Side chain by side chain: a minibinder for a zinc finger protein

The target is a zinc finger protein from Eubacteriales, or possibly one domain of it: MNKSREIVCIVCPNGCRMNVAYDENNEVTLVENASCKKGEEYAVNEIQFPKRSITSTVGVINGVLPLVSVRTDKPIPKEKISAALDEIKKIRLEAPVTFHQIIINDLLGTGAQLISTKEVTKVEKL

The starting design is an 86-residue minibinder: SKKALVELVKEVLEEVAESGAETLEEIREELAKILRRRRRRQGVPISEQQEEIIIEELAIMMYEAGPDPYEVLANAIDNMVDILLR

The predicted pose of the binder on its target:
Amino acid sequence: MNKSREIVCIVCPNGCRMNVAYDENNEVTLVENASCKKGEEYAVNEIQFPKRSITSTVGVINGVLPLVSVRTDKPIPKEKISAALDEIKKIRLEAPVTFHQIIINDLLGTGAQLISTKEVTKVEKL
Amino acid sequence: SKKALVELVKEVLEEVAESGAETLEEIREELAKILRRRRRRQGVPISEQQEEIIIEELAIMMYEAGPDPYEVLANAIDNMVDILLR
């Protein structure tokens, strides 16, 4: 069964609109309207290696709030999302947490950072 | 229970997404309205502090999420509830 998808190339300023045909296994069978090889490779990559941004929450120790939201700074491969969420689930941060604090510099070798989306100040004990 | 709170939060997320709220403030306001209404209907006991945390963190996650927030946020909701009910 063939599927198709329109993909707009972001590799160069031309912004080629490509039509990409692929099978049920996400293997590309045809790329139409690619002006260059890099555009064709981009289109193939977008179909064969789908990516998504992720967001989650992690626990915060000694913070005014017991948790903070986190996200990846860019999309990661779809097949790595489950492992990434498992790794994120294990994280516990010590307050203070600063806005956009880098929690993991290279999440599972994807090149994406895991960052906080909010500041959490340390609770003051009297 | 944990499962009841997770289900409630997921339902609230879906309704807020359908509302068309776009700014962080709009999302927060819709979440607060919808969460409080649905919580009363389902009777899930959480504190006012827990409710405020859920509203704020969900609003941030929805605002920061990419074009397909529901699949990714389902796991985040589980984590959030685990932490809050600990």
């Amino acid at each position: 069964m063939n599927k198709s998808r329109e993909i707009v190339c972001i590799v160069c300023p031309n912004g080629c609109r490509m039509n990409v045909a692929y099978d049920e296994n996400n293997e590309v069978t045809l790329v139409e309207n690619a002006s260059c090889k890099k555009g064709e490779e981009y289109a193939v990559n977008e179909i064969q290696f789908p990516k998504r941004s992720i967001t989650s929450t992690v626990g915060v120790i000694n913070g005014v709030l017991p948790l903070v939201s986190v996200r990846t700074d860019k999309p990661i491969p779809k097949e790595k999302i489950s492992a990434a969420l498992d790794e994120i689930k294990k994280i516990r941060l010590e307050a203070p947490v600063t806005f956009h604090q880098i929690i993991i510099n290279d999440l599972l070798g994807t090149g994406a950072q895991l960052i906080s989306t909010k500041e959490v100040t340390k609770v003051e004990k009297l | 229970s944990k499962k009841a709170l997770v289900e409630l939060v997921k339902e609230v997320l879906e309704e807020v997404a359908e509302s068309g709220a776009e700014t962080l403030e709009e999302i927060r306001e819709e979440l607060a309205k919808i969460l409080r209404r649905r919580r009363r209907r389902q009777g899930v006991p959480i504190s006012e502090q827990q409710e405020e945390i859920i509203i704020e963190e969900l609003a941030i996650m929805m605002y920061e999420a990419g074009p397909d927030p529901y699949e990714v946020l389902a796991n985040a909701i589980d984590n959030m509830v685990d932490i809050l009910l600990r």

The site includes two target strands, T55 to G59 and L67 to R71, nearby loop residues such as I54, P66, T117 and K118, and a helix carrying I81, L85, D86 and K89. The binder meets this surface with its third and fourth helices. All structures and effects on binding described here are computed, not measured. Each variant is made from, and compared with, the working design, meaning the best one so far.

M80->A, in the binder's fourth helix, decreases predicted affinity. The methionine lies against the target's T57 and shares a backbone hydrogen bond with it. Alanine keeps the backbone but little of the side chain, so lost packing is a plausible cause, though the variant cannot be placed on the target reliably enough to tell.

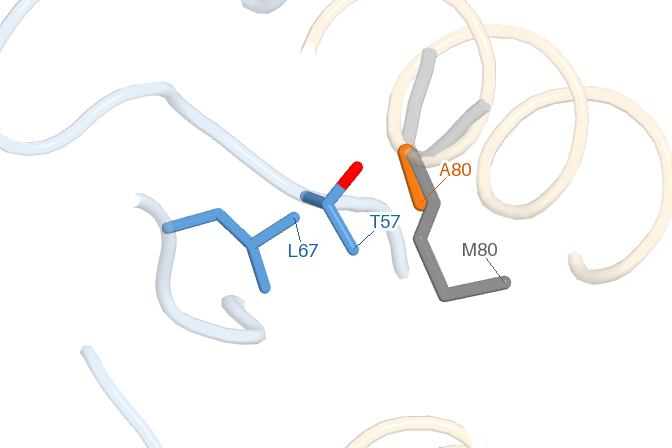
M80->A near the target's T57 and L67, with the variant laid onto the earlier pose, the old side chain gray, the new one orange and target residues blue. Each close-up shows one of several predicted models, with close polar atoms joined by dashes; the discussion ignores those that don't recur across predictions.

With I83->K, a turn further along, predicted binding is reduced. The isoleucine nestles among the target's V58, G59, P66 and L67, a largely nonpolar patch. The variant's binding position is uncertain, but lysine would bring a charge to a place that seems to offer little compensation for it.

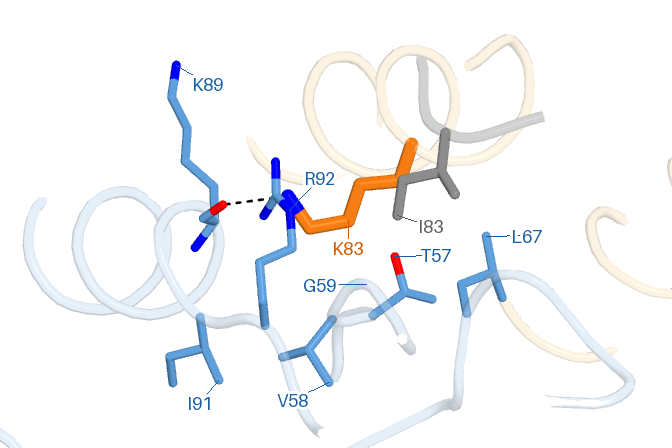
I83->K, with target residues including V58, G59, L67, K89 and R92.

A76->K, also in the fourth helix, lowers predicted affinity. The alanine's methyl group rests on the target's S56, and no dependable arrangement emerges with lysine. There may be too little room for a long side chain where helix meets strand.

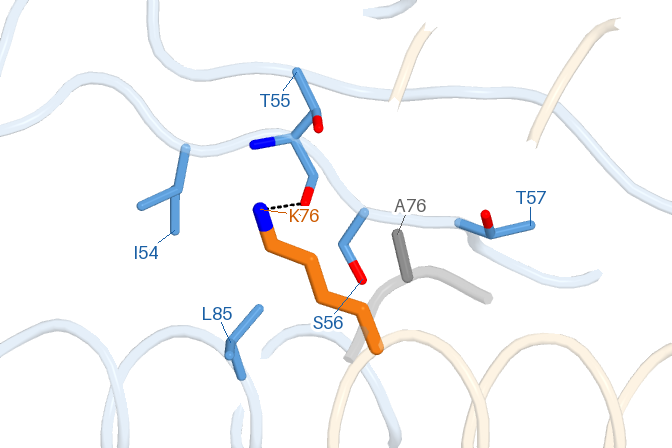
A76->K beside the target's I54 to T57 and L85.

Pairing E14->V with E57->D increases predicted affinity. Binder position 14, in the first helix, has no lasting contact with the target before or after. In the third helix, D57 retains the glutamate's contact with the target's L67, its hydrogen bond to the S69 backbone and its salt bridge to K118, while giving up another hydrogen bond to S69. The shorter acid may hold these partners with less flexibility to lose, but the two substitutions cannot be credited separately. Both enter the working design.

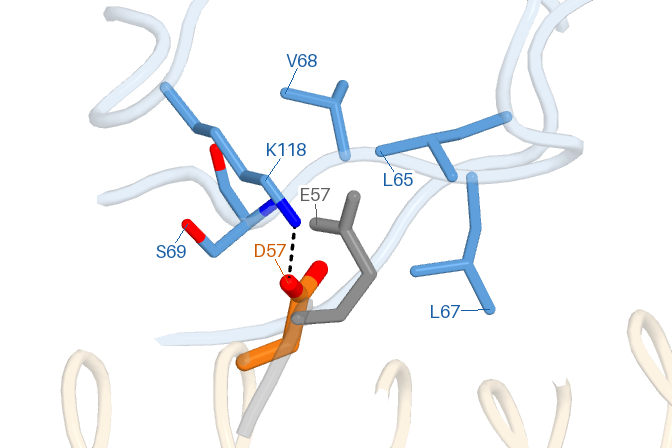
E57->D among the target's L65, L67, V68, S69 and K118.

L84->N sharply reduces predicted binding. This leucine, near the end of the fourth helix, leans on the target's L67. Asparagine is similar in size but polar, which probably makes it a poor partner for that hydrocarbon side chain, and the modelled complex becomes unreliable.

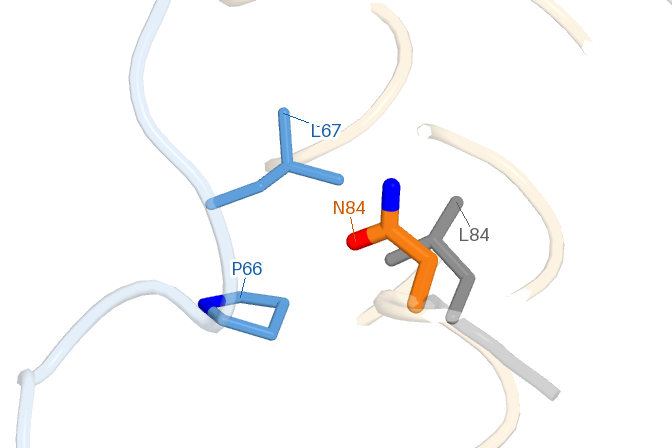
L84->N next to the target's P66 and L67.

For L84->A, predicted affinity also falls steeply, again without a well-defined complex. Alanine is nonpolar and favors helices, but has far less reach toward the target's L67. Together, the two variants suggest that this position needs both bulk and hydrophobicity.

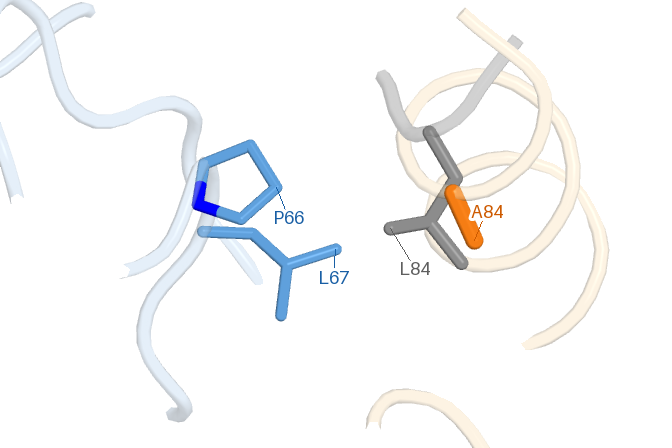
L84->A next to the target's P66 and L67.

Combining I53->M with N75->F greatly decreases predicted affinity. The binder's I53, in the third helix, covers the target's L65, P66 and L67, while N75, in the fourth, touches the target's L85. One substitution trades a branched side chain for a flexible one, and the other adds a bulky ring. With no trustworthy structure, either or both could be responsible.

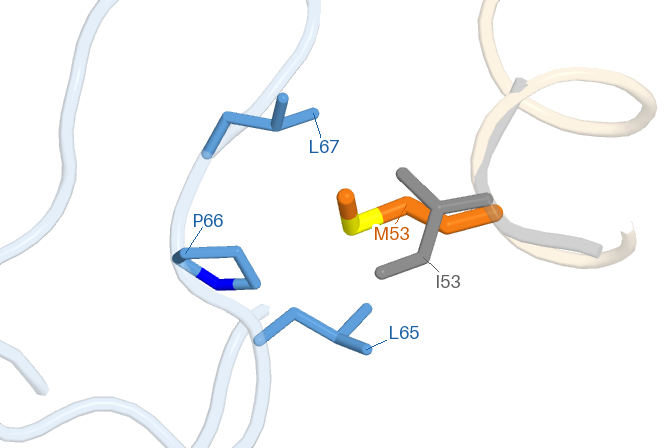
I53->M laid onto the earlier pose, with the target's L65, P66 and L67.

N75->R improves predicted binding. Arginine keeps the contact with the target's L85 and adds a salt bridge to neighboring D86. A long hydrocarbon stem with a positive tip appears well matched to a leucine beside an acid. Although the binder's M80 no longer rests on the target's T57, the balance is favorable, and R75 joins the working design.

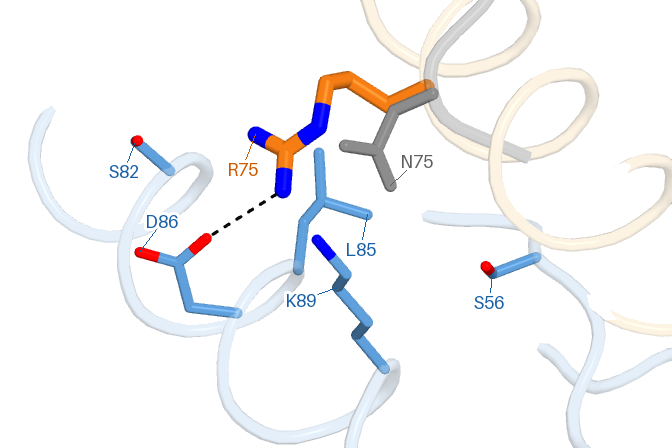
N75->R with the target's S82, L85, D86 and K89.

N79->V together with R86->M brings a large drop in predicted affinity. The binder's N79 hydrogen bonds to the target's S56 and lies against K89, while its terminal R86 sits near a like charge, the target's R92. Methionine would remove that repulsion, but a valine side chain cannot hydrogen bond and is less suited to a helix. The cost may lie there, though the pair yields no clear binding mode and neither change is tested alone.

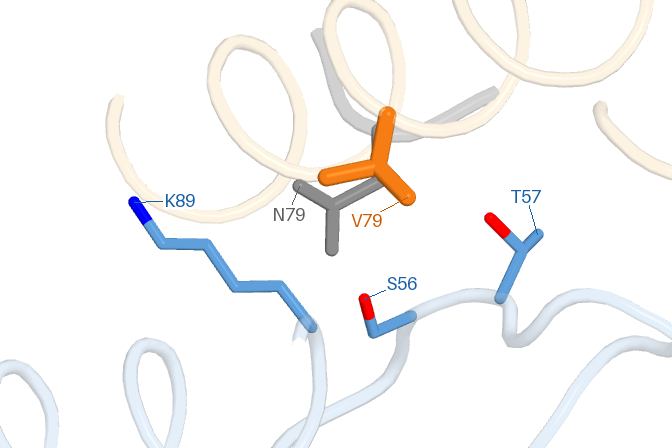
N79->V near the target's S56, T57 and K89.

Predicted binding is strongly reduced by D57->A with E64->R. These third-helix acids form salt bridges with the target's K118 and R71, respectively. Alanine can supply neither the first bridge nor the hydrogen bond to the target's S69 backbone, and arginine would face R71 with a like charge. The variant has no convincing placement, and lost charge complementarity is a likely reason.

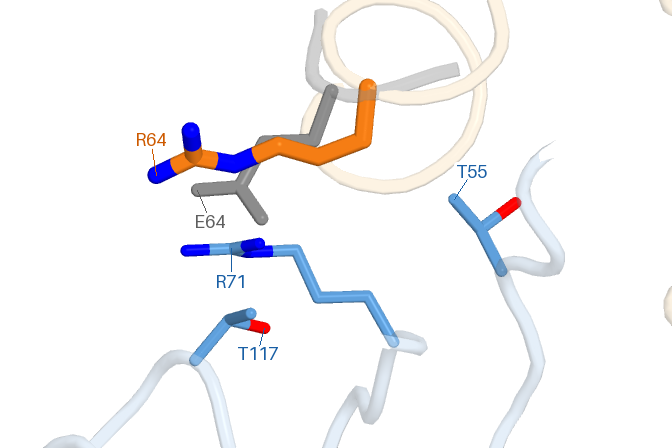
E64->R with the target's T55, R71 and T117.

L73->H with R75->K leaves predicted binding about the same. In the fourth helix, L73 only grazes the target's T55, whereas histidine meets I81 and L85. Lysine preserves the arginine's contacts with the target's L85 and D86 and adds a hydrogen bond to S82. Other contacts come and go, including the loss of one between the binder's V72 and the target's I54, so gains and losses may cancel. The working design keeps L73 and R75.

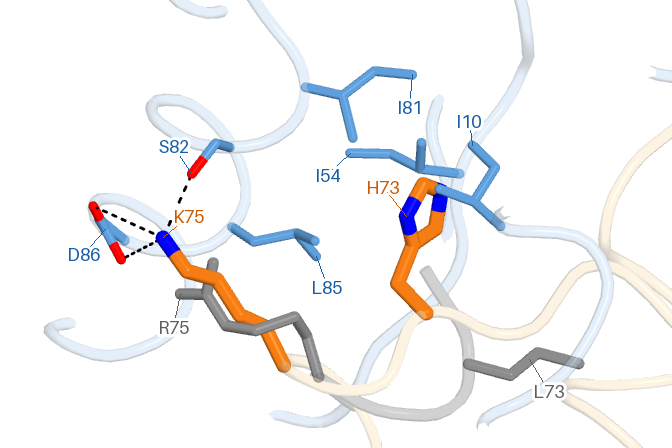
R75->K and L73->H near the target's I81, S82, L85 and D86, with the old binder laid onto the new pose.

R75->L with A76->V decreases predicted affinity. Leucine still touches the target's L85 but cannot pair with D86, while valine contacts the target's L85 as well as S56. Elsewhere, the binder's N79 loses its hydrogen bond to S56, and the target's K118 switches its salt bridge from the binder's D57 to E56. The missing charge, the added bulk or both may explain the decline.

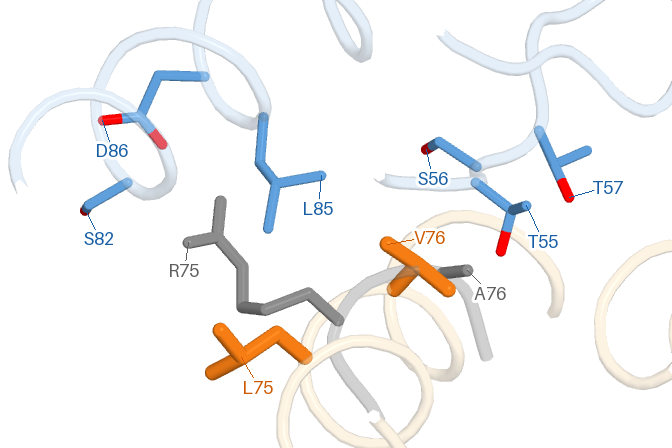
A76->V and R75->L with the target's S56, S82, L85 and D86.

After E64->H, predicted affinity is essentially unchanged. Histidine lies against the target's R71 and T117, as glutamate does, but without the salt bridge to R71. The binder's M61 and M80 pick up contacts with the target's T57, which may compensate, or the bridge may simply contribute little. E64 stays in the working design.

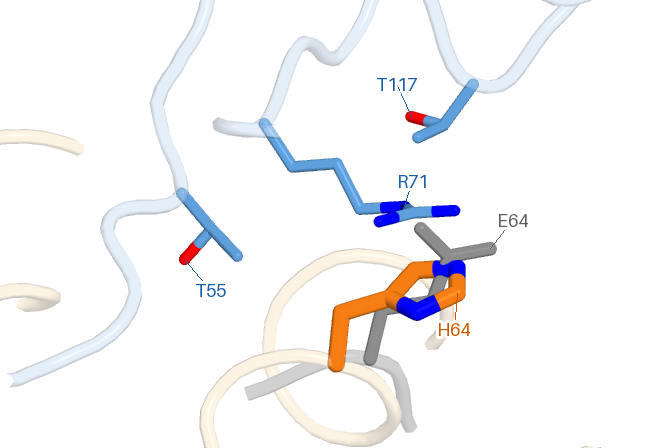
E64->H with the target's T55, R71 and T117.

V72->I raises predicted affinity. In the fourth helix, valine touches the target's I54 and T55. Isoleucine, one carbon larger, keeps I54 and exchanges T55 for I81 and L85 on the target's helix. It probably fills this hydrophobic corner more completely, and it is carried forward.

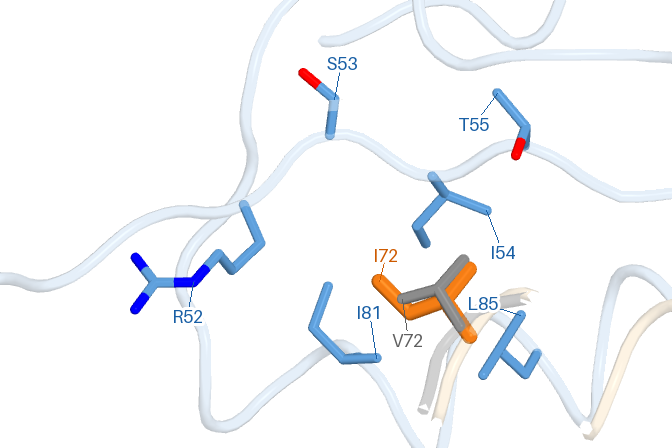
V72->I among the target's I54, T55, I81 and L85.

I60->R, in the third helix, reduces predicted binding. Isoleucine lies along the target's K118, whereas arginine contacts S69 and T117. The salt bridge from the binder's D57 to K118 disappears, as do the backbone hydrogen bond between its M61 and the target's T55 and the contact between its I72 and the target's L85. A positive charge so near K118 may unsettle the surrounding fit.

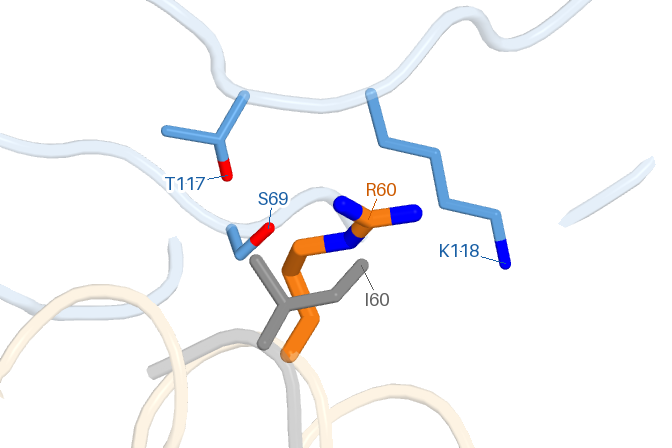
I60->R beside the target's S69, T117 and K118.

With A76->F, predicted affinity decreases greatly. The ring keeps the alanine's contact with the target's S56 and reaches I54 and L85. However, the binder's I72 and R75 both lose touch with L85, and R75 loses its salt bridge to the target's D86. Phenylalanine seems to crowd out its neighbors, consistent with the decline in every variant that enlarges this position.

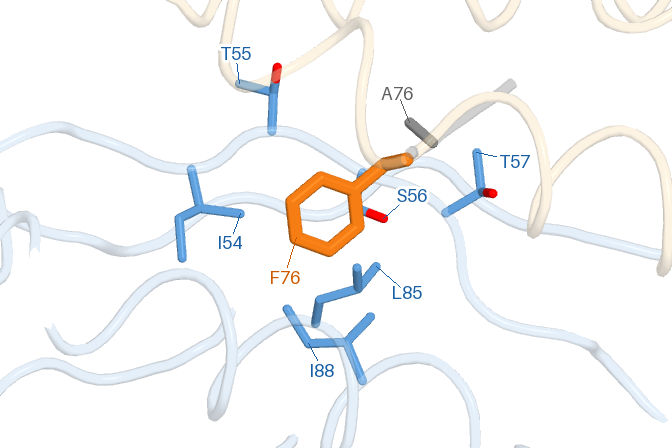
A76->F with the target's I54, S56, L85 and I88.

The best design overall carries E14->V, E57->D, V72->I and N75->R, and its predicted binding is much improved over the start, with a confidently modelled interface. Its sequence is: SKKALVELVKEVLVEVAESGAETLEEIREELAKILRRRRRRQGVPISEQQEEIIIEDLAIMMYEAGPDPYEILARAIDNMVDILLR

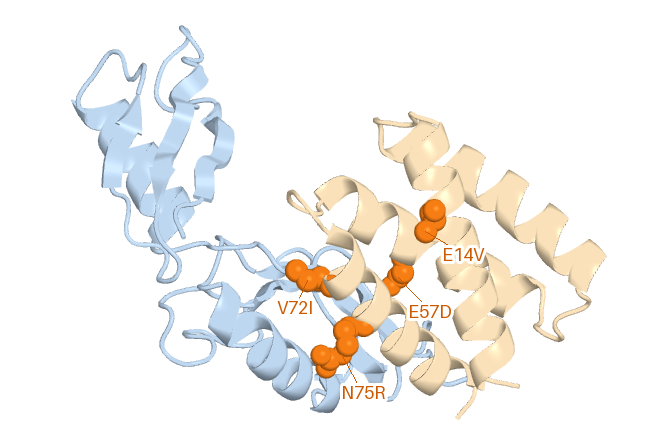
The whole final complex, with the target pale blue, the binder pale orange and the side chains that differ from the start as orange spheres.

For this target, the predictions favor a binder that covers two hydrophobic patches. Around the target's P66 and L67, that means sizeable nonpolar side chains at binder positions 80, 83 and 84, and perhaps 53, which is never varied alone. At the target's I54, I81 and L85, isoleucine suits binder position 72 better than valine. Between the patches, binder position 76 does best as a small alanine against the target's S56.

The predictions also favor complementary charges beside those patches: a long, positive side chain at binder position 75 for the target's D86, and an acid at 57 for the target's K118 and S69 backbone. Binder position 64 accepts glutamate or histidine, and asparagine is the safer choice at 79. The changes to avoid are trimming the binder's M80 or L84, making 83 or 84 polar, putting arginine at 60, and enlarging 76, even when the larger side chain makes new contacts of its own.